# Nanobody variants against the StkP PASTA domain

The starting design is a nanobody (VHH) modelled on a PASTA domain of the serine/threonine-protein kinase StkP from Streptococcus pneumoniae.

Starting design: EVQLVESGGGLVQPGGSLRLSCAASGFDFDFTAMSWVRQAPGKGLEWVATIFSGGGVAYYVDSVKGRFTISRDNAKKSLYLQMNSLRAEDTAVYYCARNSPGSYYYYDTAYFDHRGQGTLVTVSS

Target: TPATIAIPDVAGQTVAEAKATLKKANFEIGEEKTEASEKVEEGRIIRTDPGAGTGRKEGTKINLVVSS

The predicted pose of the binder on its target:
């Protein structure tokens, strides 16, 4: 069975920090999407897609939803 | 001034249940992965469970799978551990812990940057 890795919880990080964290866990970076948020400072991660903790194979592209 | 305050511990018979609560303040709870850890008498810290900030995704140490359920209520800034089918080996001080932001070592207690003072759970006949 191929190994899976839990997606790190990068909510609240800057985009640069989130990318570094995900790459360190051997994921690839997918799309960067934006969404308005009153709770998350502009330019920081609201969530990933798939979400934090989801098990995925190494190399899976992880989308970032960034606060605008 | 991160504060984590555990409650709900007590004395319970084997097979019994307890629900632990943790009130969190002083940080952005909604965007922080949270964990329960425990320390049995004379032992080191053992990771029990983690729930991620996105809600719904949780992992457990093998010895508690099927018996314990971690949950969170972001509106109340609270973390919970429902413990069922308790066993003598579950006796420990249980701590609410905050995972370091961005750590993918969700089970490694070295990466928990804050914890409360703990609540004692004693499982005995």
């Amino acid at each position: 069975t191929p190994a899976t890795i839990a997606i790190p919880d990068v909510a609240g990080q800057t985009v640069a920090e989130a990318k570094a964290t995900l790459k360190k866990a051997n994921f690839e970076i997918g799309e960067e999407k934006t969404e308005a948020s009153e709770k998350v400072e502009e330019g920081r991660i609201i969530r990933t897609d798939p979400g934090a903790g989801t098990g995925r194979k190494e190399g899976t592209k992880i989308n970032l939803v960034v606060s605008s | 001034e991160v504060q984590l305050v555990e409650s709900g511990g007590g004395l319970v018979q084997p097979g019994g249940s307890l629900r632990l609560s943790c009130a969190a303040s002083g940080f952005d709870f909604d965007f922080t992965a949270m964990s329960w850890v425990r320390q049995a008498p004379g032992k080191g810290l053992e990771w029990v469970a983690t729930i991620f900030s996105g809600g719904g995704v949780a992992y457990y140490v093998d010895s508690v799978k099927g018996r314990f359920t971690i949950s969170r209520d972001n509106a109340k800034k609270s973390l919970y551990l429902q413990m069922n089918s308790l066993r003598a080996e579950d006796t420990a001080v249980y701590y609410c812990a905050r995972n370091s932001p961005g750590s993918y070592y969700y089970y490694d207690t070295a990466y928990f940057d804050h914890r409360g003072q703990g609540t004692l759970v004693t499982v005995s006949s």

Numbering runs sequentially along each chain, without an antibody scheme. The binder gathers around target loop residue D9: A33 and F52 lie against it, while S53 and the G102 backbone hydrogen-bond to it. In CDR1, D30 forms a salt bridge with target K39, and F31 covers target A11, K39 and V40. In CDR2, F52, V57 and Y59 meet target strand residue G53. In CDR3, Y104 reaches target P8, K24 and A25, and Y106 rests on target A6.

Every structure and outcome here comes from a structure prediction model, and no binding has been measured. All mutations are in the binder, and each trial is made from, and compared with, the best design so far.

1. What do A33H, P101T and G102R do together? Prediction: The variant ranks lower than the start. Originally A33 lies against target D9, P101 grazes it, and G102 bonds to it backbone to backbone. The mutant cannot be placed reliably. Larger side chains may crowd this loop, but no single mutation can be blamed.

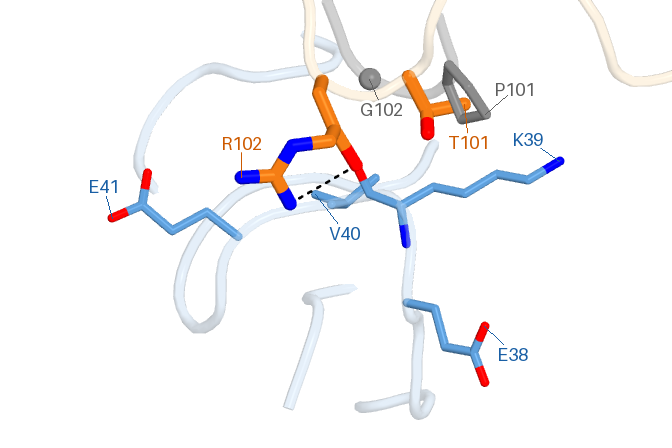
G102R and P101T near target K39, V40 and E41, with the old binder laid onto the new pose (old side chains gray, new ones orange, target residues blue). Each close-up shows one of several predicted models, with close polar atoms joined by dashes; some don't hold up in repeat predictions, and the text doesn't count them.

2. How do V57W, Y59H and Y104W fare? Prediction: They come out behind the start. Before mutation, V57 and Y59 cover target G53, Y59 hydrogen-bonds to its backbone, and Y104 leans on the target helix. The new pose is uncertain, so poor accommodation of the bulky tryptophans is only a possibility.

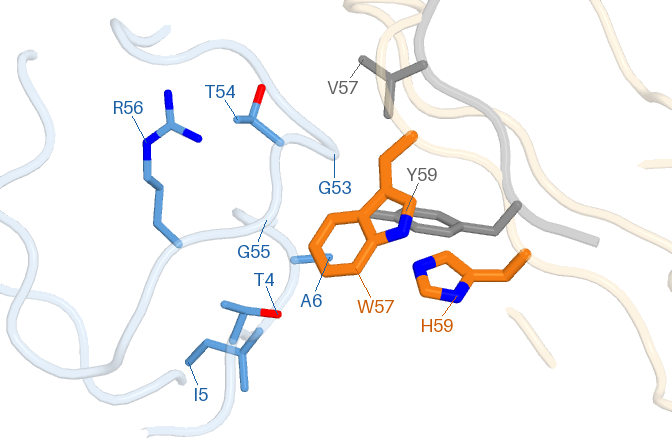
V57W and Y59H beside target A6, G53, T54 and G55.

3. What about V57R alone? Prediction: It is computed to be unfavorable. Valine offers a compact nonpolar surface to target G53, which has no side chain. A long, charged arginine may suit that spot less well, though there is no dependable pose to show how.

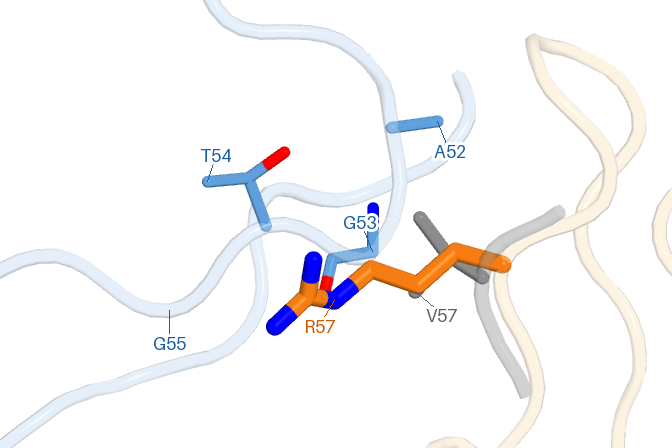
V57R beside target A52, G53, T54 and G55.

4. What follows from A33S, S53A and Y104I? Prediction: The result is a poorer predicted binder than the start. The mutations alter the packing on target D9, remove a hydroxyl that bonds to it, and shorten the side chain facing the target helix. The modelled complex is too uncertain to separate these effects.

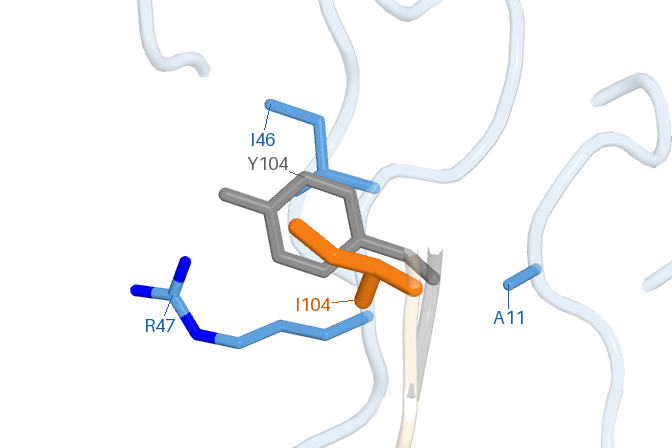
Y104I near target A11, I46 and R47, with the old binder laid onto the new pose.

5. Does F31V change the ranking? Prediction: It ranks about level, and the start stays the best design so far. Valine keeps target A11 but lacks the ring's reach to K39 and V40. Elsewhere, binder Y59 loses packing and P101 gains a backbone hydrogen bond to target Q13, so gains may offset losses.

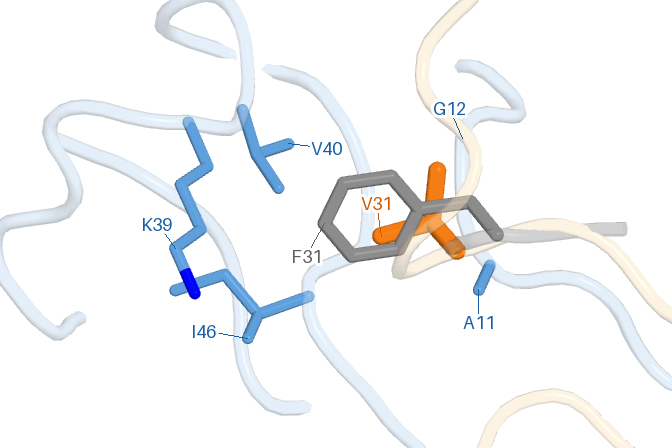
F31V among target A11, G12, K39 and V40.

6. How does the design respond to D30E, T32H and S53A? Prediction: The set is computed to be roughly neutral and is not kept. E30 loses the salt bridge to target K39, and H32, like threonine, only brushes target D9. A53 gives up the side-chain hydrogen bond to that aspartate but retains the backbone one. New packing of F31 on target G12 and Y104 on target I5 may compensate.

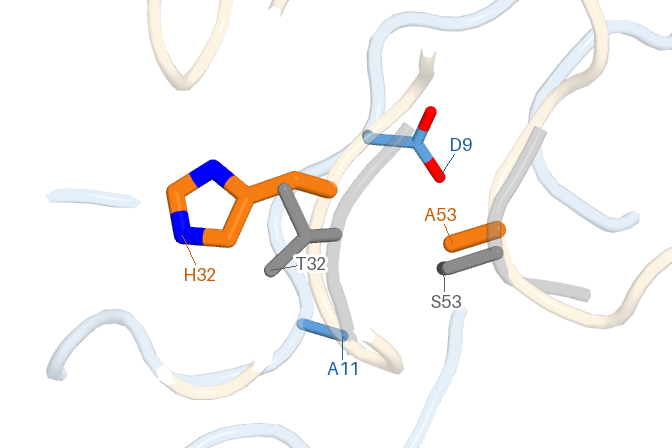
S53A and T32H beside target D9 and A11.

7. What does Y104I do by itself? Prediction: It comes out ahead and becomes the best design so far. Isoleucine keeps the contacts with target P8 and A25 while letting go of K24. A compact aliphatic group plausibly fits these small nonpolar residues better than a ring with a polar tip. This also suggests that the setback in trial 4 involves the accompanying mutations.

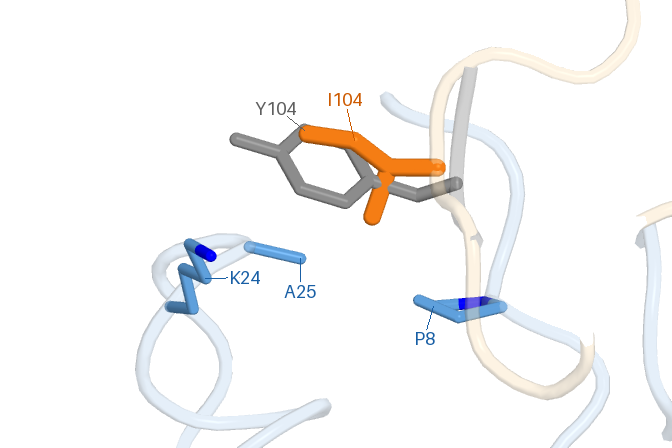
Y104I facing target P8, K24 and A25.

8. With I104 in place, what do T32S, S53A and T109L do? Prediction: The variant ranks lower. A53 again keeps only the backbone bond to target D9, and neither S32 nor L109 in CDR3 holds a steady contact. Binder F31, Y59 and I104 lose packing on target V40, G53 and P8, respectively, which may outweigh gains elsewhere.

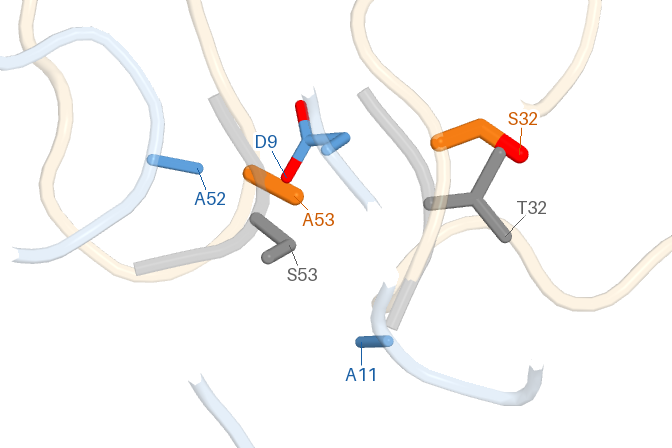
S53A and T32S near target D9, A11 and A52.

9. Where do T32S, A33T and G54E leave the design? Prediction: It is a better predicted binder, and all three mutations carry forward. A33 only skims target D9 in the preceding design, whereas T33 hydrogen-bonds to it. E54 reaches target strand residue R47, where glycine has no steady contact; the charges are complementary, although the model shows packing rather than a salt bridge. S32 remains marginal. Either new contact could help, but neither is tested alone.

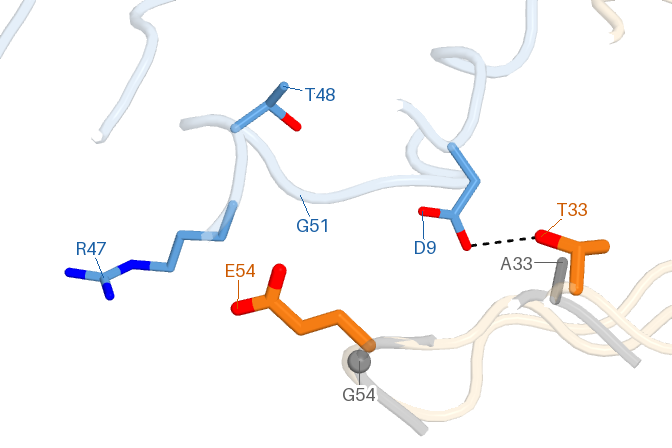
G54E and A33T with target D9, R47, T48 and G51.

10. What is the effect of T33N, V57N and Y59V? Prediction: The combination is computed to be strongly unfavorable. It replaces the threonine bonded to target D9, puts a polar amide where valine meets target G53, and removes the tyrosine bonded to that glycine's backbone. No trustworthy pose emerges, perhaps because both patches are disturbed at once.

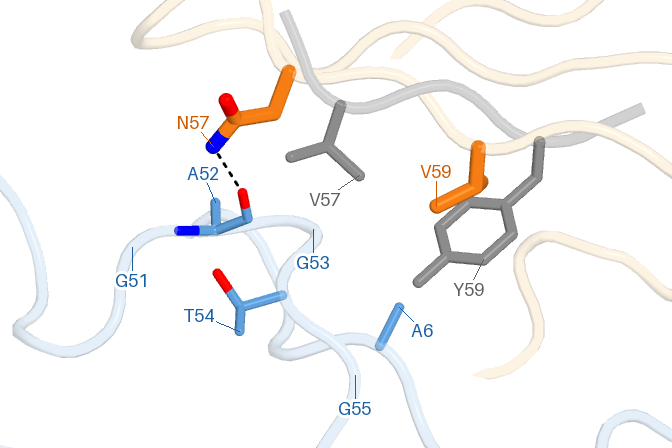
Y59V and V57N near target A6, A52, G53 and T54.

11. How does G56K compare? Prediction: It ranks far higher and becomes the best design so far. Neither glycine nor lysine at this CDR2 position makes a lasting target contact. Meanwhile, Y59 loses its packing on target A6, and I104 loses target K24 and A25. The contacts do not explain the gain; an effect on loop shape or overall charge is conjecture.

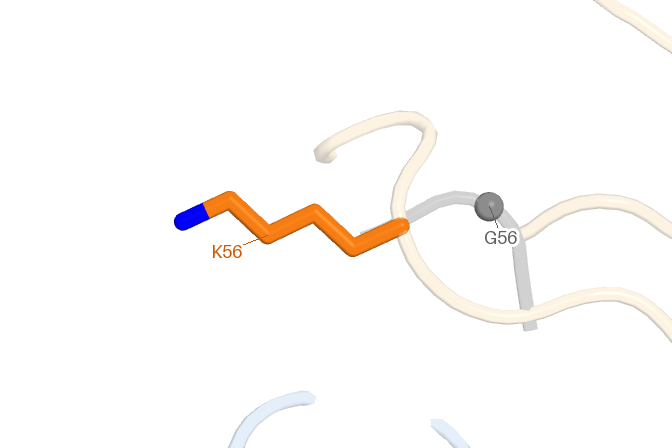
G56K, with no target residue close enough to be drawn.

12. What happens with F52V? Prediction: The variant comes out far behind. Phenylalanine spans target D9, A52 and G53, while valine reaches only A52. The broad ring probably ties the target loop and neighboring strand into one contact surface, and extra packing by binder F31, Y59 and I104 does not make up for its loss.

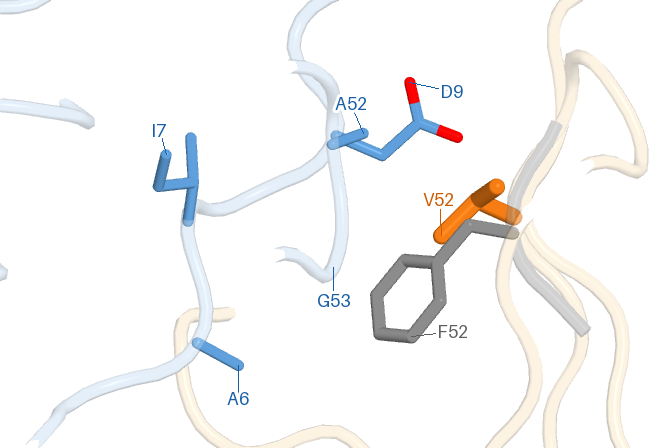
F52V facing target D9, A52 and G53.

13. What does S53A do on its own? Prediction: It gives a far poorer predicted binder. Serine holds target D9 through side-chain and backbone hydrogen bonds, whereas alanine scarcely reaches it. Binder F31 also shifts off target A11, G12 and V40 onto K39. The backbone bond survives this mutation in trials 6 and 8, which may explain their milder outcomes: the cost seems to depend on the surrounding sequence.

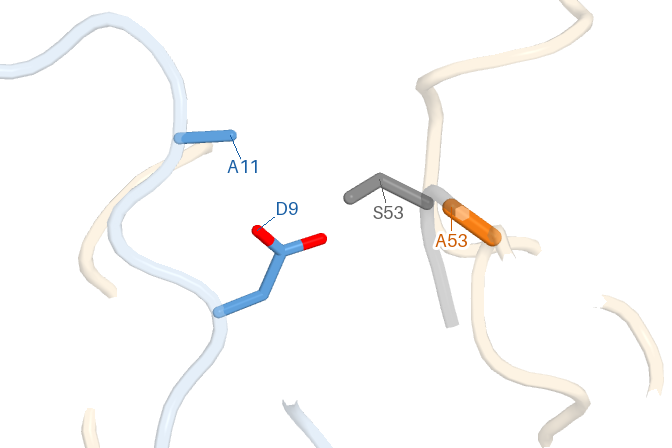
S53A beside target D9 and A11.

14. How do F31H, Y59L and G102H perform together? Prediction: They rank far lower. A more polar ring replaces the one on target A11, G12 and V40, and leucine cannot supply tyrosine's hydrogen bond to target G53. Histidine also adds bulk where G102 now only grazes target P8, D9, Q13 and T21. With the pose unresolved, the cause remains open.

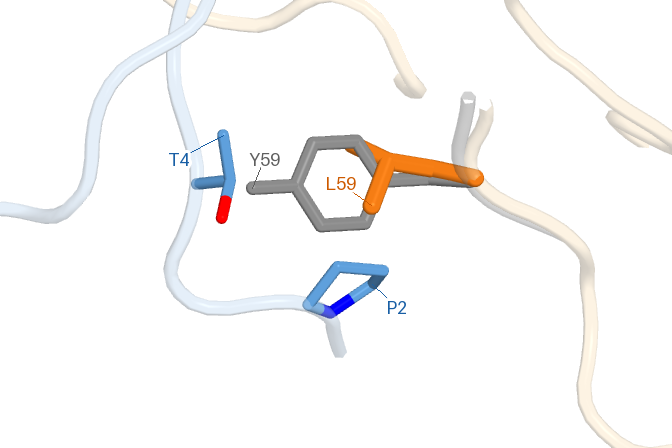
Y59L near target P2 and T4, with the old binder laid onto the new pose.

15. What does F31V do in this background? Prediction: It comes out about even and is not adopted. Valine retains target A11 and G12 and loses V40. As in trial 5, a smaller nonpolar side chain appears sufficient here.

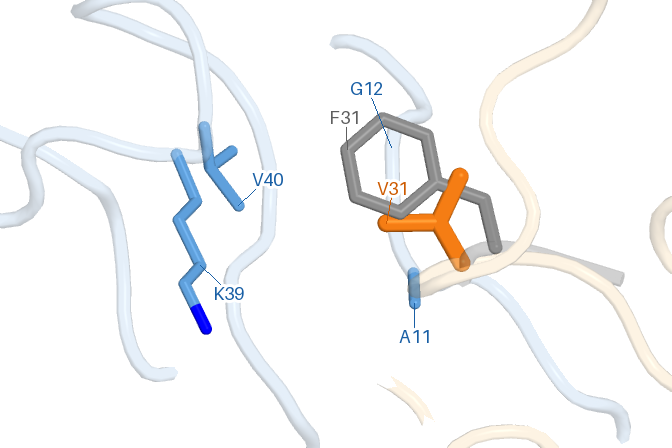
F31V with target A11, G12, K39 and V40.

16. How does T33S fare? Prediction: The ranking is essentially unchanged, so T33 stays. Serine preserves the hydrogen bond to target D9, suggesting that threonine's methyl group adds little. Elsewhere, binder D30 gains packing on target K39, while binder K77 brings a like charge near that lysine.

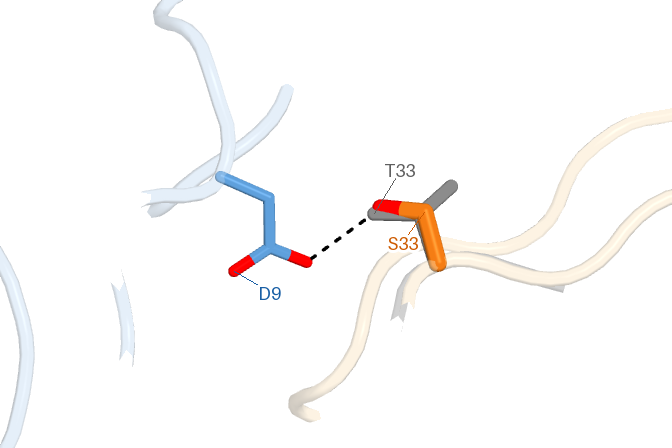
T33S beside target D9.

The best design overall is the variant from trial 11, which carries T32S, A33T, G54E, G56K and Y104I. It ranks far above the start, and its interface is predicted with confidence.

Final design: EVQLVESGGGLVQPGGSLRLSCAASGFDFDFSTMSWVRQAPGKGLEWVATIFSEGKVAYYVDSVKGRFTISRDNAKKSLYLQMNSLRAEDTAVYYCARNSPGSIYYYDTAYFDHRGQGTLVTVSS

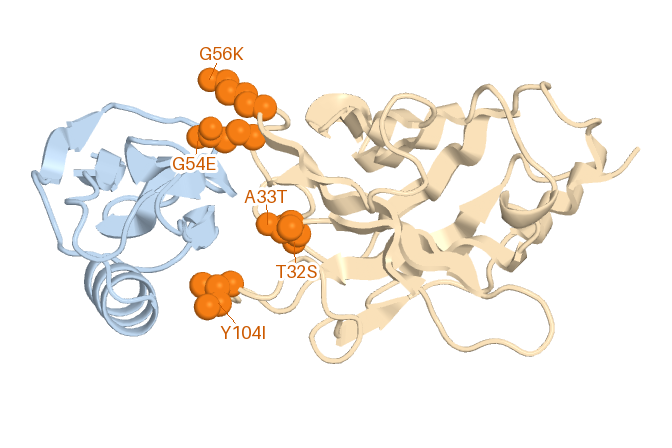
The whole final complex, with the target pale blue, the binder pale orange and side chains that differ from the start as orange spheres.

Against this target, the predictions favor small hydroxyl-bearing side chains around target D9: serine at binder position 53, and threonine or serine at 33. They also favor a broad aromatic ring at binder position 52, spanning target D9, A52 and G53. Compact V57 and hydrogen-bonding Y59 complete that patch, although Y59 is only ever changed alongside other residues.

At the edges, isoleucine is preferred to tyrosine at binder position 104, where it ends up against target I5 and P8, and position 31 accepts phenylalanine or valine. Binder Y106 rests on target A6 but is untested, and the salt bridge from D30 to target K39 may be dispensable. Lysine at binder position 56 is strongly favored over glycine without a clear structural reason.

The predictions argue against shrinking binder F52 to valine, removing the S53 hydroxyl, or placing arginine at 57. They also disfavor the tested combinations that replace binder Y59 or put a large side chain at 102.